A glutamate just one residue in from the N-terminus puts a negative charge at the head of a proline-rich loop in our target, a type I restriction enzyme R protein N-terminal domain-containing protein from Fluviicola. The binder facing that loop is a nanobody. Every structure and binding outcome here comes from a computational prediction, and none has been measured in the lab.

The target sequence: MEPLNLPPVKLTLSRKGGQVVVWCVIRRKHLLLTPEEWVRQHTIHFLINERQVAIGRINSEHLVQINGQARRCDIVVFSEFGKPALIVECKATSIPIDEKTFLQTSNYVQQLQAPYFWMTNGLQHVMMDCRNPGVYLDELPVIL

The starting nanobody: EVQLVESGGGLVQAGGSLRLSCVASGITISGSQMAWYRQPPGNERDWVATINKYGTYYADSVKGRFTVSRDNAKNTLYLQMNSLEPEDTATYYCWDIRNKIWGQGTLVTVSS

Predicted structure:
């Protein structure tokens, strides 16, 4: 199988009822291993291993309020001071990253005042400094 | 204008070796994820090898026989193919994931 454009990681896989499941260190439970979940688990481990983000700063499937409406963020990384620092949206590798959809999602991220936004399908990565819209990053900075 | 051009294909007997090249222009390939794919006659494109900043990766069918590399100064991706088998017969393409472009391909034919 073609590798992701992310550091390789040995995920904890097992079977439940004939389906492959993956252990999620953030949610502390087994999740169905879908193509999108494969990407999400790799991004979580990138944050932990390559950016030294403490596990307690990472939430998955996090609800936030934007203009009175709840929005589910795929991954939120909180700063050491408890504020959103990075929003990550994960897609399956088969789903191309569309600039229009990226820009629409980034508008919601800016309302959360998170300084960074990362959209990825595991092969392509689009990262932006949300406090300077239109400034794209070649790599994810250290998340403080 | 961004372009990838493959070369080095040809006819070779089983057990032989070939080195494919993919020259990039209009972009810099350093640090990018680059891949080799192949399309056997009458079949879909299959992944062969990938190079990115984390290492090199191979399909099981070519592992140990093929080596992907790049020369950043020449902006060129390589595929060294050793111990070729008739099942390796295909048109070989390079792929740049960042710019979403394919080369035109180079035909490799391995005779028995």
């Amino acid at each position: 199988m073609e590798p992701l454009n992310l550091p390789p990681v040995k995920l904890t896989l097992s079977r439940k009822g004939g389906q492959v499941v993956v252990w999620c260190v953030i949610r502390r439970k087994h999740l169905l291993l879908t193509p999108e979940e494969w990407v999400r688990q790799h991004t979580i481990h990138f944050l932990i291993n390559e950016r030294q983000v403490a596990i307690g700063r990472i939430n998955s499937e996090h609800l936030v309020q934007i203009n009175g409406q709840a929005r589910r963020c795929d991954i939120v990384v909180f700063s050491e001071f408890g504020k959103p620092a990075l929003i990550v949206e994960c897609k399956a590798t088969s789903i191309p990253i569309d600039e229009k959809t990226f820009l629409q999602t980034s508008n919601y991220v800016q309302q959360l005042q998170a300084p960074y936004f990362w959209m990825t399908n595991g092969l392509q990565h689009v990262m932006m400094d949300c406090r300077n819209p239109g400034v794209y990053l070649d790599e994810l900075p250290v998340i403080l | 204008e961004v372009q990838l051009v493959e070369s080095g294909g040809g006819l070779v007997q089983a057990g032989g070796s070939l080195r494919l090249s993919c020259v990039a222009s209009g972009i810099t390939i350093s640090g990018s994820q680059m891949a080799w794919y192949r399309q056997p006659p009458g079949n879909e494109r299959d992944w062969v090898a990938t190079i990115n900043k984390y290492g090199t990766y191979y399909a099981d069918s070519v592992k140990g026989r093929f080596t992907v590399s790049r020369d950043n100064a020449k902006n060129t991706l390589y595929l060294q193919m050793n111990s070729l088998e008739p099942e390796d017969t295909a048109t070989y393409y390079c792929w740049d994931i960042r710019n979403k472009i394919w080369g035109q391909g180079t035909l490799v034919t391995v005779s028995s």

Residues are numbered sequentially along each chain, not by an antibody scheme. In the starting model, the glutamate, target Glu2, takes a hydrogen bond from Tyr37 in the nanobody's framework. Another framework residue, Trp47, lies against target Met1, Glu2 and Pro3. From CDR2, Thr50 and Tyr57 also meet Pro3, while Tyr54 rests along target Leu6, Pro7 and Pro8. Gln33 in CDR1 touches target Asn5, and Ile97 in CDR3 reaches a separate target loop at Leu123.

Each mutant is built on the current lead, the best design so far, and compared with it.

What happens when the binder's Gln33 is changed to Glu?

Prediction: Computed binding goes down sharply. Gln33 sits against target Asn5, whereas the mutant has no reliable position on the target. The change keeps the side chain's shape but adds a negative charge near target Glu2, so repulsion is a plausible cause.

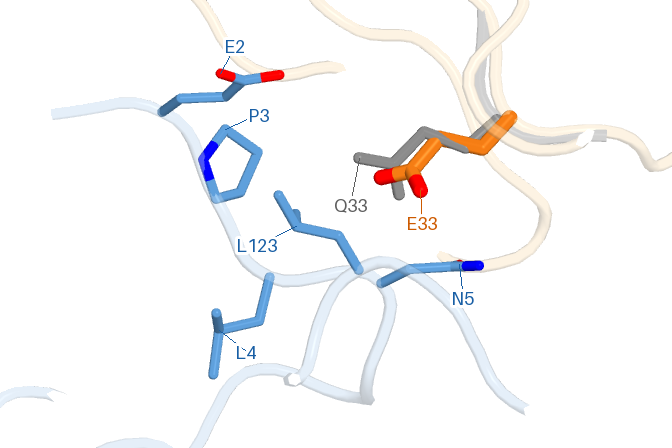
Gln33 to Glu, overlaid on the earlier pose, with the old side chain in gray, the new one in orange and target residues including Glu2, Pro3 and Asn5 in blue. Throughout, dashed lines are the polar contacts of just the one model drawn; the description keeps to bonds found in a majority of the models.

What about Thr50 to Lys, in CDR2?

Prediction: This mutant is expected to be a much weaker binder. The compact threonine fits against target Pro3, and with lysine the model cannot settle on a complex. A long, charged side chain probably has trouble fitting beside a nonpolar proline ring already flanked by the binder's Trp47 and Tyr57.

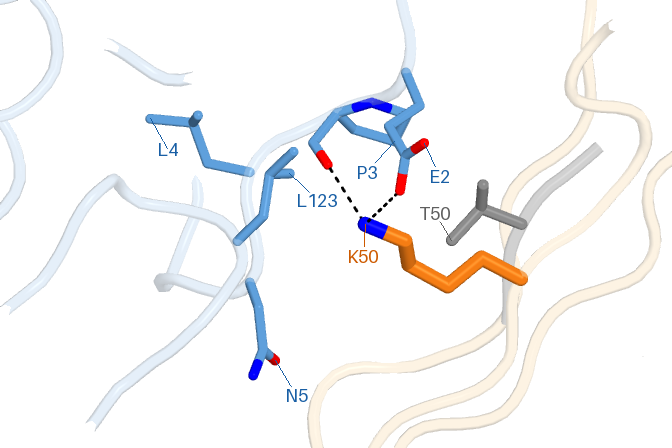
Thr50 to Lys, with target Glu2, Pro3, Leu4, Asn5 and Leu123.

How does Thr50 to Ala fare?

Prediction: The change is predicted to improve binding. Alanine keeps the contact with target Pro3, and two interactions appear elsewhere: binder Gln33 hydrogen-bonds to target Glu2, and binder Lys53 forms a salt bridge with target Glu139. A lone methyl group may suit the proline better and let the partners settle together. Ala50 is carried forward in the current lead.

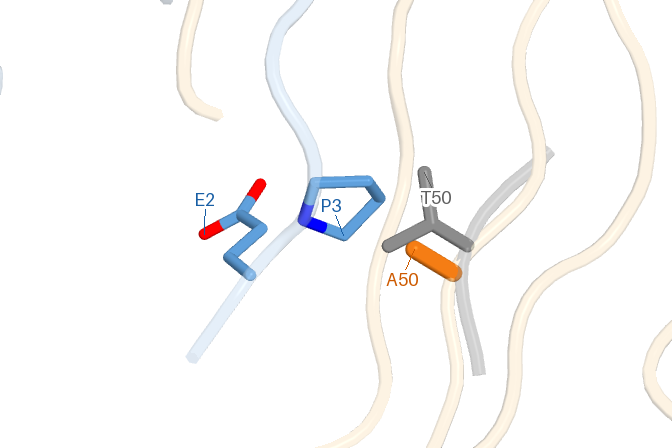
Thr50 to Ala beside target Glu2 and Pro3.

Over in CDR3, what does Lys100 to Tyr do?

Prediction: Predicted affinity decreases steeply. The lysine only grazes the target's Pro96, Ile97 and Gln124, yet with tyrosine no convincing complex forms. The lost charge or the bulky ring could matter, but such faint contacts do not explain so large a drop.

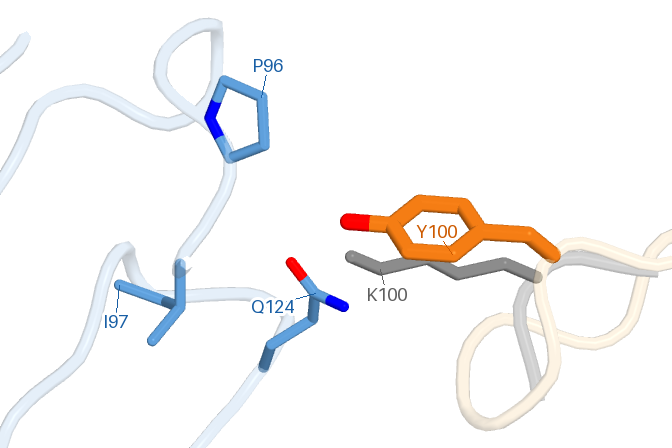
Lys100 to Tyr, overlaid on the earlier pose, near the target's Pro96, Ile97 and Gln124.

What comes of changing the binder's own Ile97 to Gly?

Prediction: Computed binding is essentially unchanged. Isoleucine leans on target Leu123, while glycine, with no side chain, merely brushes Leu123 and Gln124. The isoleucine's hydrophobic contact therefore seems to bring little net benefit. The current lead keeps Ile97.

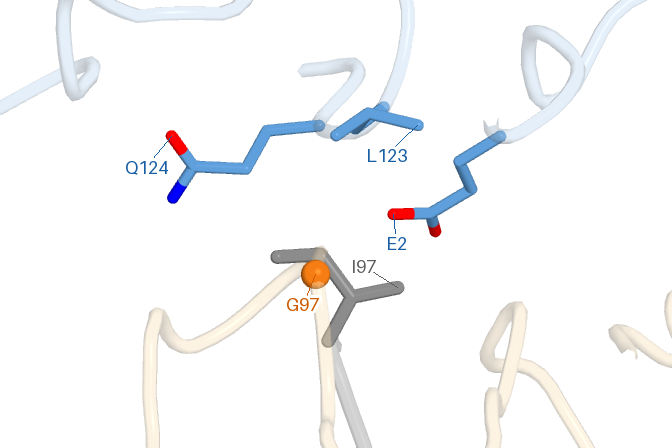
Ile97 to Gly, with target Glu2, Leu123 and Gln124.

How does CDR2 respond to Tyr54 to His?

Prediction: The mutant is a far poorer predicted binder. In the current lead, Tyr54 stretches along target Asn5, Leu6, Pro7 and Pro8. With histidine, the nanobody's placement becomes uncertain. Aromatic rings often stack well against prolines, and histidine's smaller, more polar ring may cover this stretch inadequately.

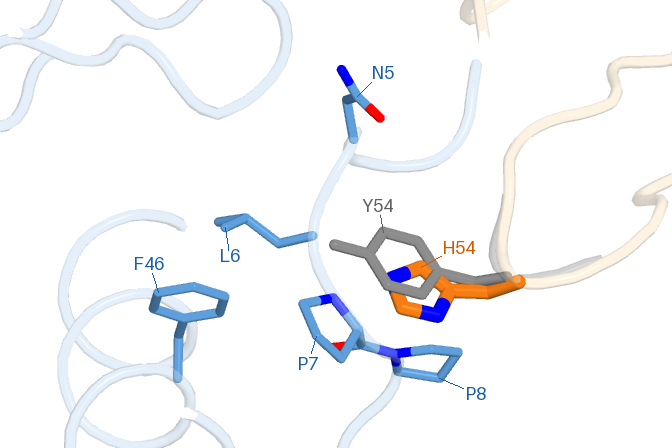
Tyr54 to His, overlaid on the earlier pose, with target Asn5 through Pro8 and Phe46.

What is the effect of Ile97 to Phe in CDR3?

Prediction: It is predicted to impair binding severely. The isoleucine's contact with target Leu123 gives way to a model with no dependable interface. Since glycine is tolerated here, the likely problem is a large, rigid ring with too little room.

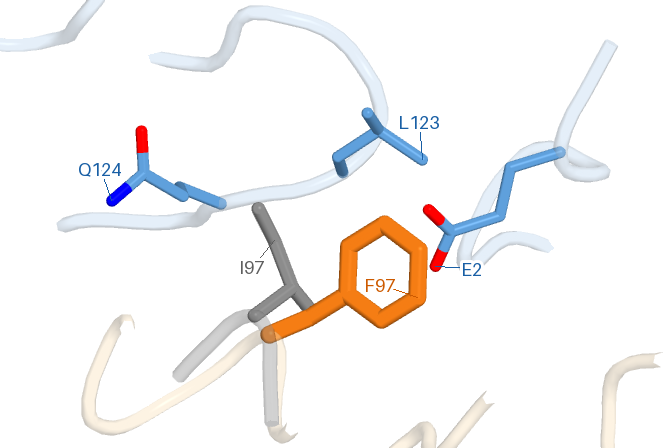
Ile97 to Phe, overlaid on the earlier pose, among target Glu2, Leu123 and Gln124.

What if the binder's Tyr54 is changed to Met?

Prediction: Computed binding goes down a long way. Where tyrosine lines the target from Asn5 to Pro8, methionine yields no well-defined complex. It is hydrophobic but flexible and has no flat face, which suggests that greasiness alone is not enough here.

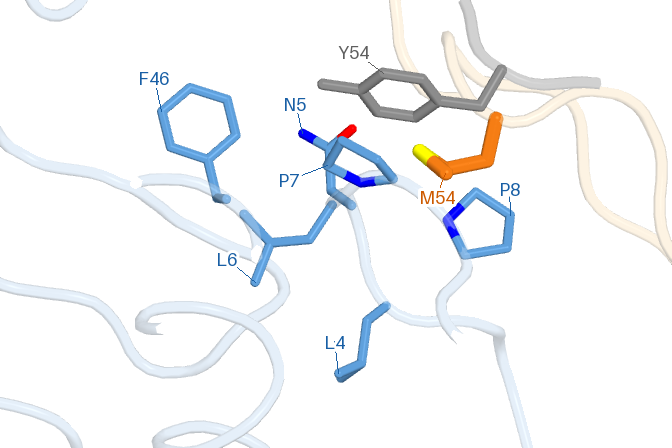
Tyr54 to Met, overlaid on the earlier pose, with target Leu4 through Pro8 and Phe46.

And Tyr54 to Asp?

Prediction: A much weaker binder is expected, and the model cannot place it with confidence. Aspartate replaces the broad ring with a short, charged group. Target Leu6, Pro7 and Pro8 offer no opposite charge, so burying it there would probably be costly.

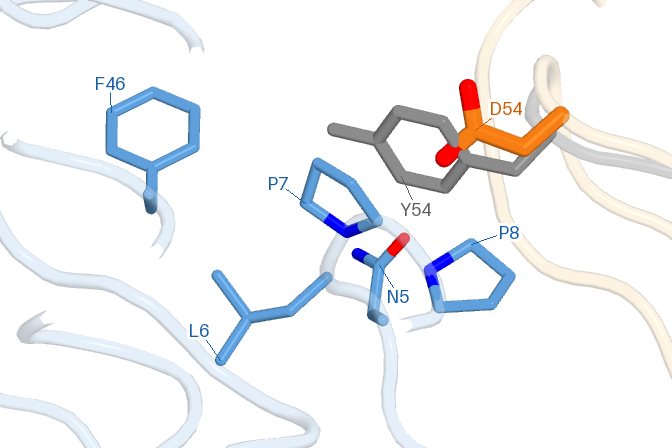
Tyr54 to Asp, overlaid on the earlier pose, facing target Asn5 through Pro8 and Phe46.

What does Ile97 to Thr do in CDR3?

Prediction: Predicted affinity increases greatly. Isoleucine offers only its contact with target Leu123. Threonine keeps that, nestles against target Glu2 and hydrogen-bonds to it, and adds a backbone hydrogen bond with target Gln124. Binder Trp95 also gains a hydrogen bond to Glu2, while the salt bridge from binder Lys53 to target Glu139 disappears.

Threonine seems to match a spot that is part nonpolar and part charged, with a methyl for the leucine and a hydroxyl for the glutamate. The side chains of isoleucine and phenylalanine cannot donate that bond, and glycine has none to offer. The current lead now carries Ala50 and Thr97.

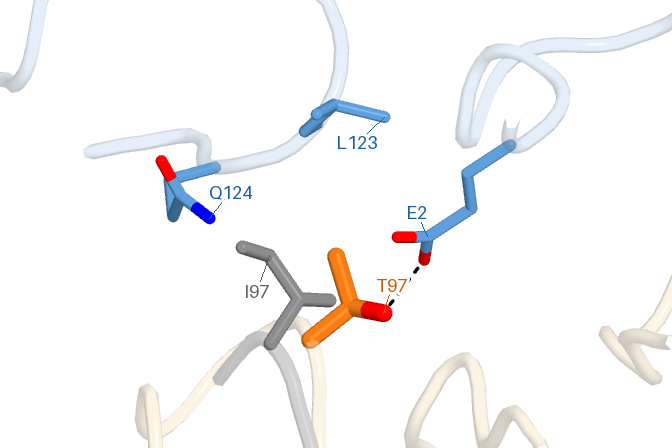
Ile97 to Thr, with target Glu2, Leu123 and Gln124.

Back in CDR2, how does Tyr57 to Thr turn out?

Prediction: The change is predicted to impair binding heavily. Tyr57 presses against target Pro3, and the mutant has no trustworthy bound arrangement. Threonine is probably too short to stand in for an aromatic wall beside the proline.

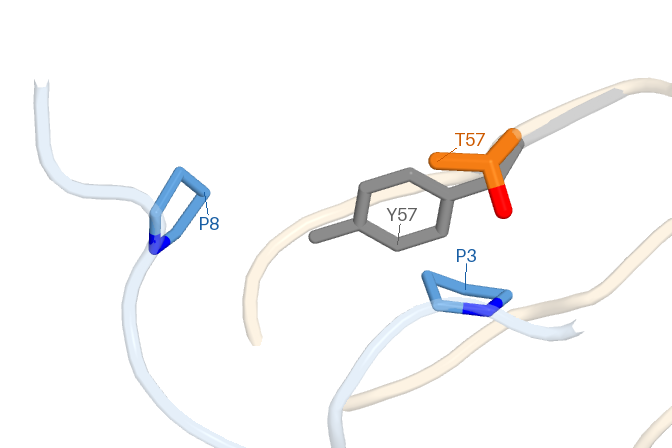
Tyr57 to Thr, overlaid on the earlier pose, with target Pro3 and Pro8.

What follows from Arg98 to Phe, in CDR3?

Prediction: This is a poorer predicted binder. Arginine skims target Gln124, and phenylalanine makes similarly light contact with target Leu123. Elsewhere, binder Asn52 gains a hydrogen bond to the backbone of target Leu4, and binder Tyr54 picks up contact with target Asn5 as Gln33 loses it. Binder Thr97 also loses its backbone hydrogen bond with Gln124. The losses may outweigh the gains, perhaps because CDR3 shifts.

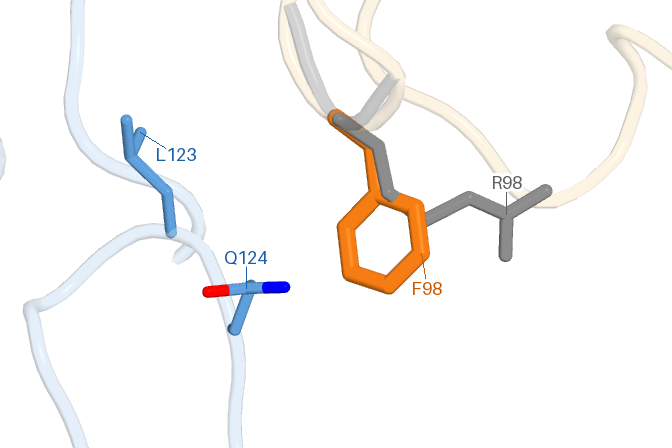
Arg98 to Phe, with the previous binder overlaid on the new pose, near target Leu123 and Gln124.

How does the current lead take Tyr54 to Leu?

Prediction: Predicted affinity decreases by a wide margin. The tyrosine now rests on target Leu6 and Pro7, and leucine leaves the docking unresolved. Its branched side chain is suitably nonpolar but presumably lacks the reach and flat shape of tyrosine.

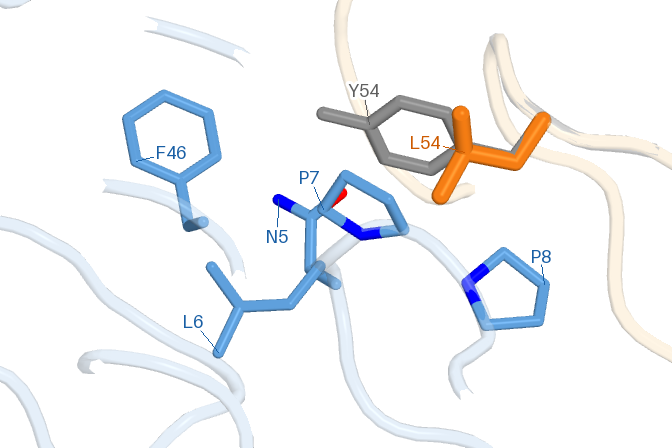
Tyr54 to Leu, overlaid on the earlier pose, alongside target Asn5 through Pro8 and Phe46.

What about Tyr54 to Phe?

Prediction: Computed binding goes down drastically. Only the hydroxyl is removed from the ring that meets target Leu6 and Pro7, yet no credible complex remains. This implies that the position needs more than an aromatic ring. The lead shows no hydrogen bond from that hydroxyl to the target, so the contacts leave its role unexplained.

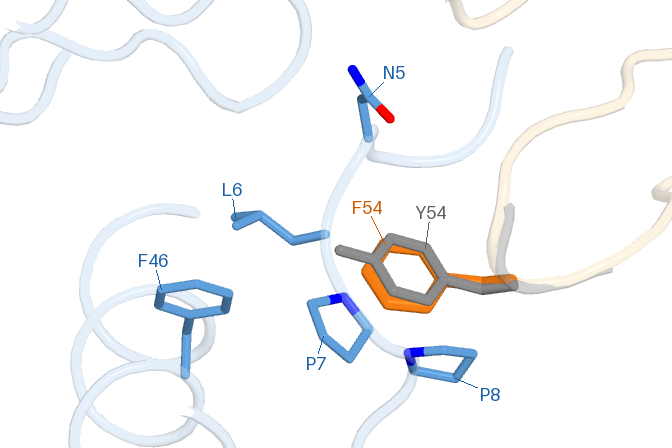
Tyr54 to Phe, overlaid on the earlier pose, with target Asn5 through Pro8 and Phe46.

What happens with Asn52 to Ile, nearby in CDR2?

Prediction: The mutant is expected to be a far weaker binder. Asparagine makes only glancing contact with target Leu4 and Asn5, but with isoleucine the model finds no clear way to dock. Those contacts say little about why. Asparagine may help shape CDR2, or a branched, nonpolar replacement may sit badly against the target's backbone.

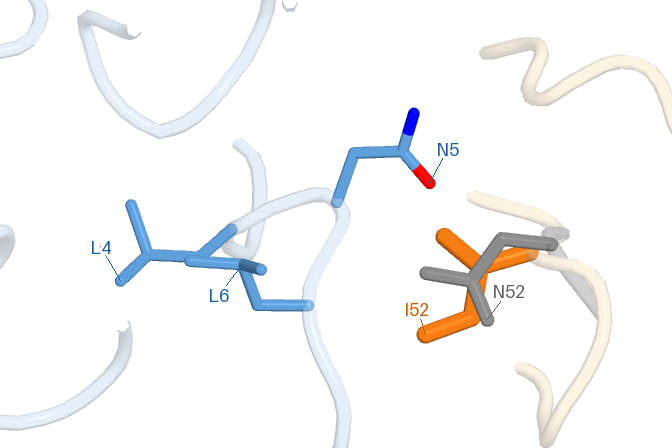
Asn52 to Ile, overlaid on the earlier pose, beside target Leu4, Asn5 and Leu6.

How does changing the binder's Tyr54 to Ser play out?

Prediction: It makes a much poorer predicted binder. The nanobody is modelled in a different pose, with Ser54 faintly touching target Leu63, Val64 and Gln65 instead of lying on Leu6 and Pro7. A hydroxyl without the ring apparently cannot preserve the original arrangement.

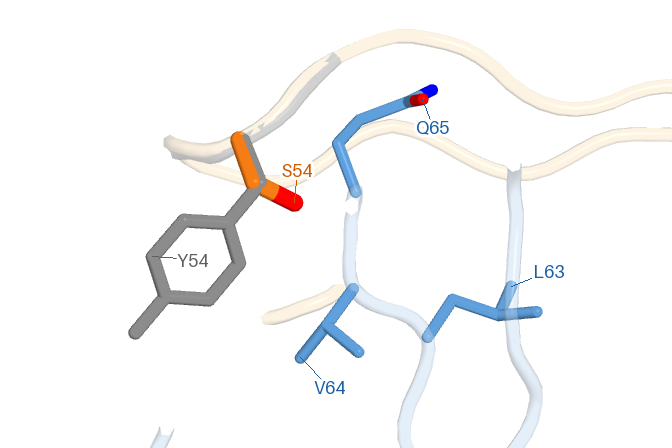
Tyr54 to Ser, with the previous binder overlaid on the new pose, near target Leu63, Val64 and Gln65.

The best design overall combines Thr50 to Ala with Ile97 to Thr. It is a far better predicted binder than the starting nanobody, although confidence in its modelled interface is only moderate.

Its sequence: EVQLVESGGGLVQAGGSLRLSCVASGITISGSQMAWYRQPPGNERDWVAAINKYGTYYADSVKGRFTVSRDNAKNTLYLQMNSLEPEDTATYYCWDTRNKIWGQGTLVTVSS

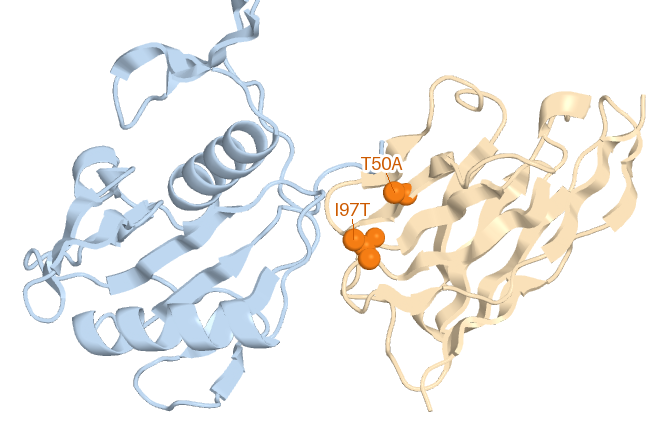
The whole final complex, with the target in pale blue, the binder in pale orange and the changed side chains, Ala50 and Thr97, as orange spheres.

So what does this target want from a binder? The predictions favor a cluster of neutral hydrogen-bond donors around target Glu2, supplied here by the binder's Gln33, Tyr37, Trp95 and Thr97. Position 97 does best with a small side chain that can bond to the glutamate while still touching target Leu123. Next door, target Gln124 makes a backbone hydrogen bond with Thr97 and lies against binder Lys100.

Along the prolines, the predictions favor aromatic surfaces and enough room. Target Pro3 is cradled by the binder's Trp47 and Tyr57, with a small alanine at position 50. Target Leu6 and Pro7 call for tyrosine at binder position 54, where none of the replacements tried, even phenylalanine, comes close.

The changes to avoid in the binder, by these predictions, are a negative charge at 33, a long charged side chain at 50, a bulky ring at 97 and the loss of either Tyr54 or Tyr57. They also favor keeping Asn52, Arg98 and Lys100: even where these polar residues make little contact with the target, the more hydrophobic replacements tried all lower computed binding.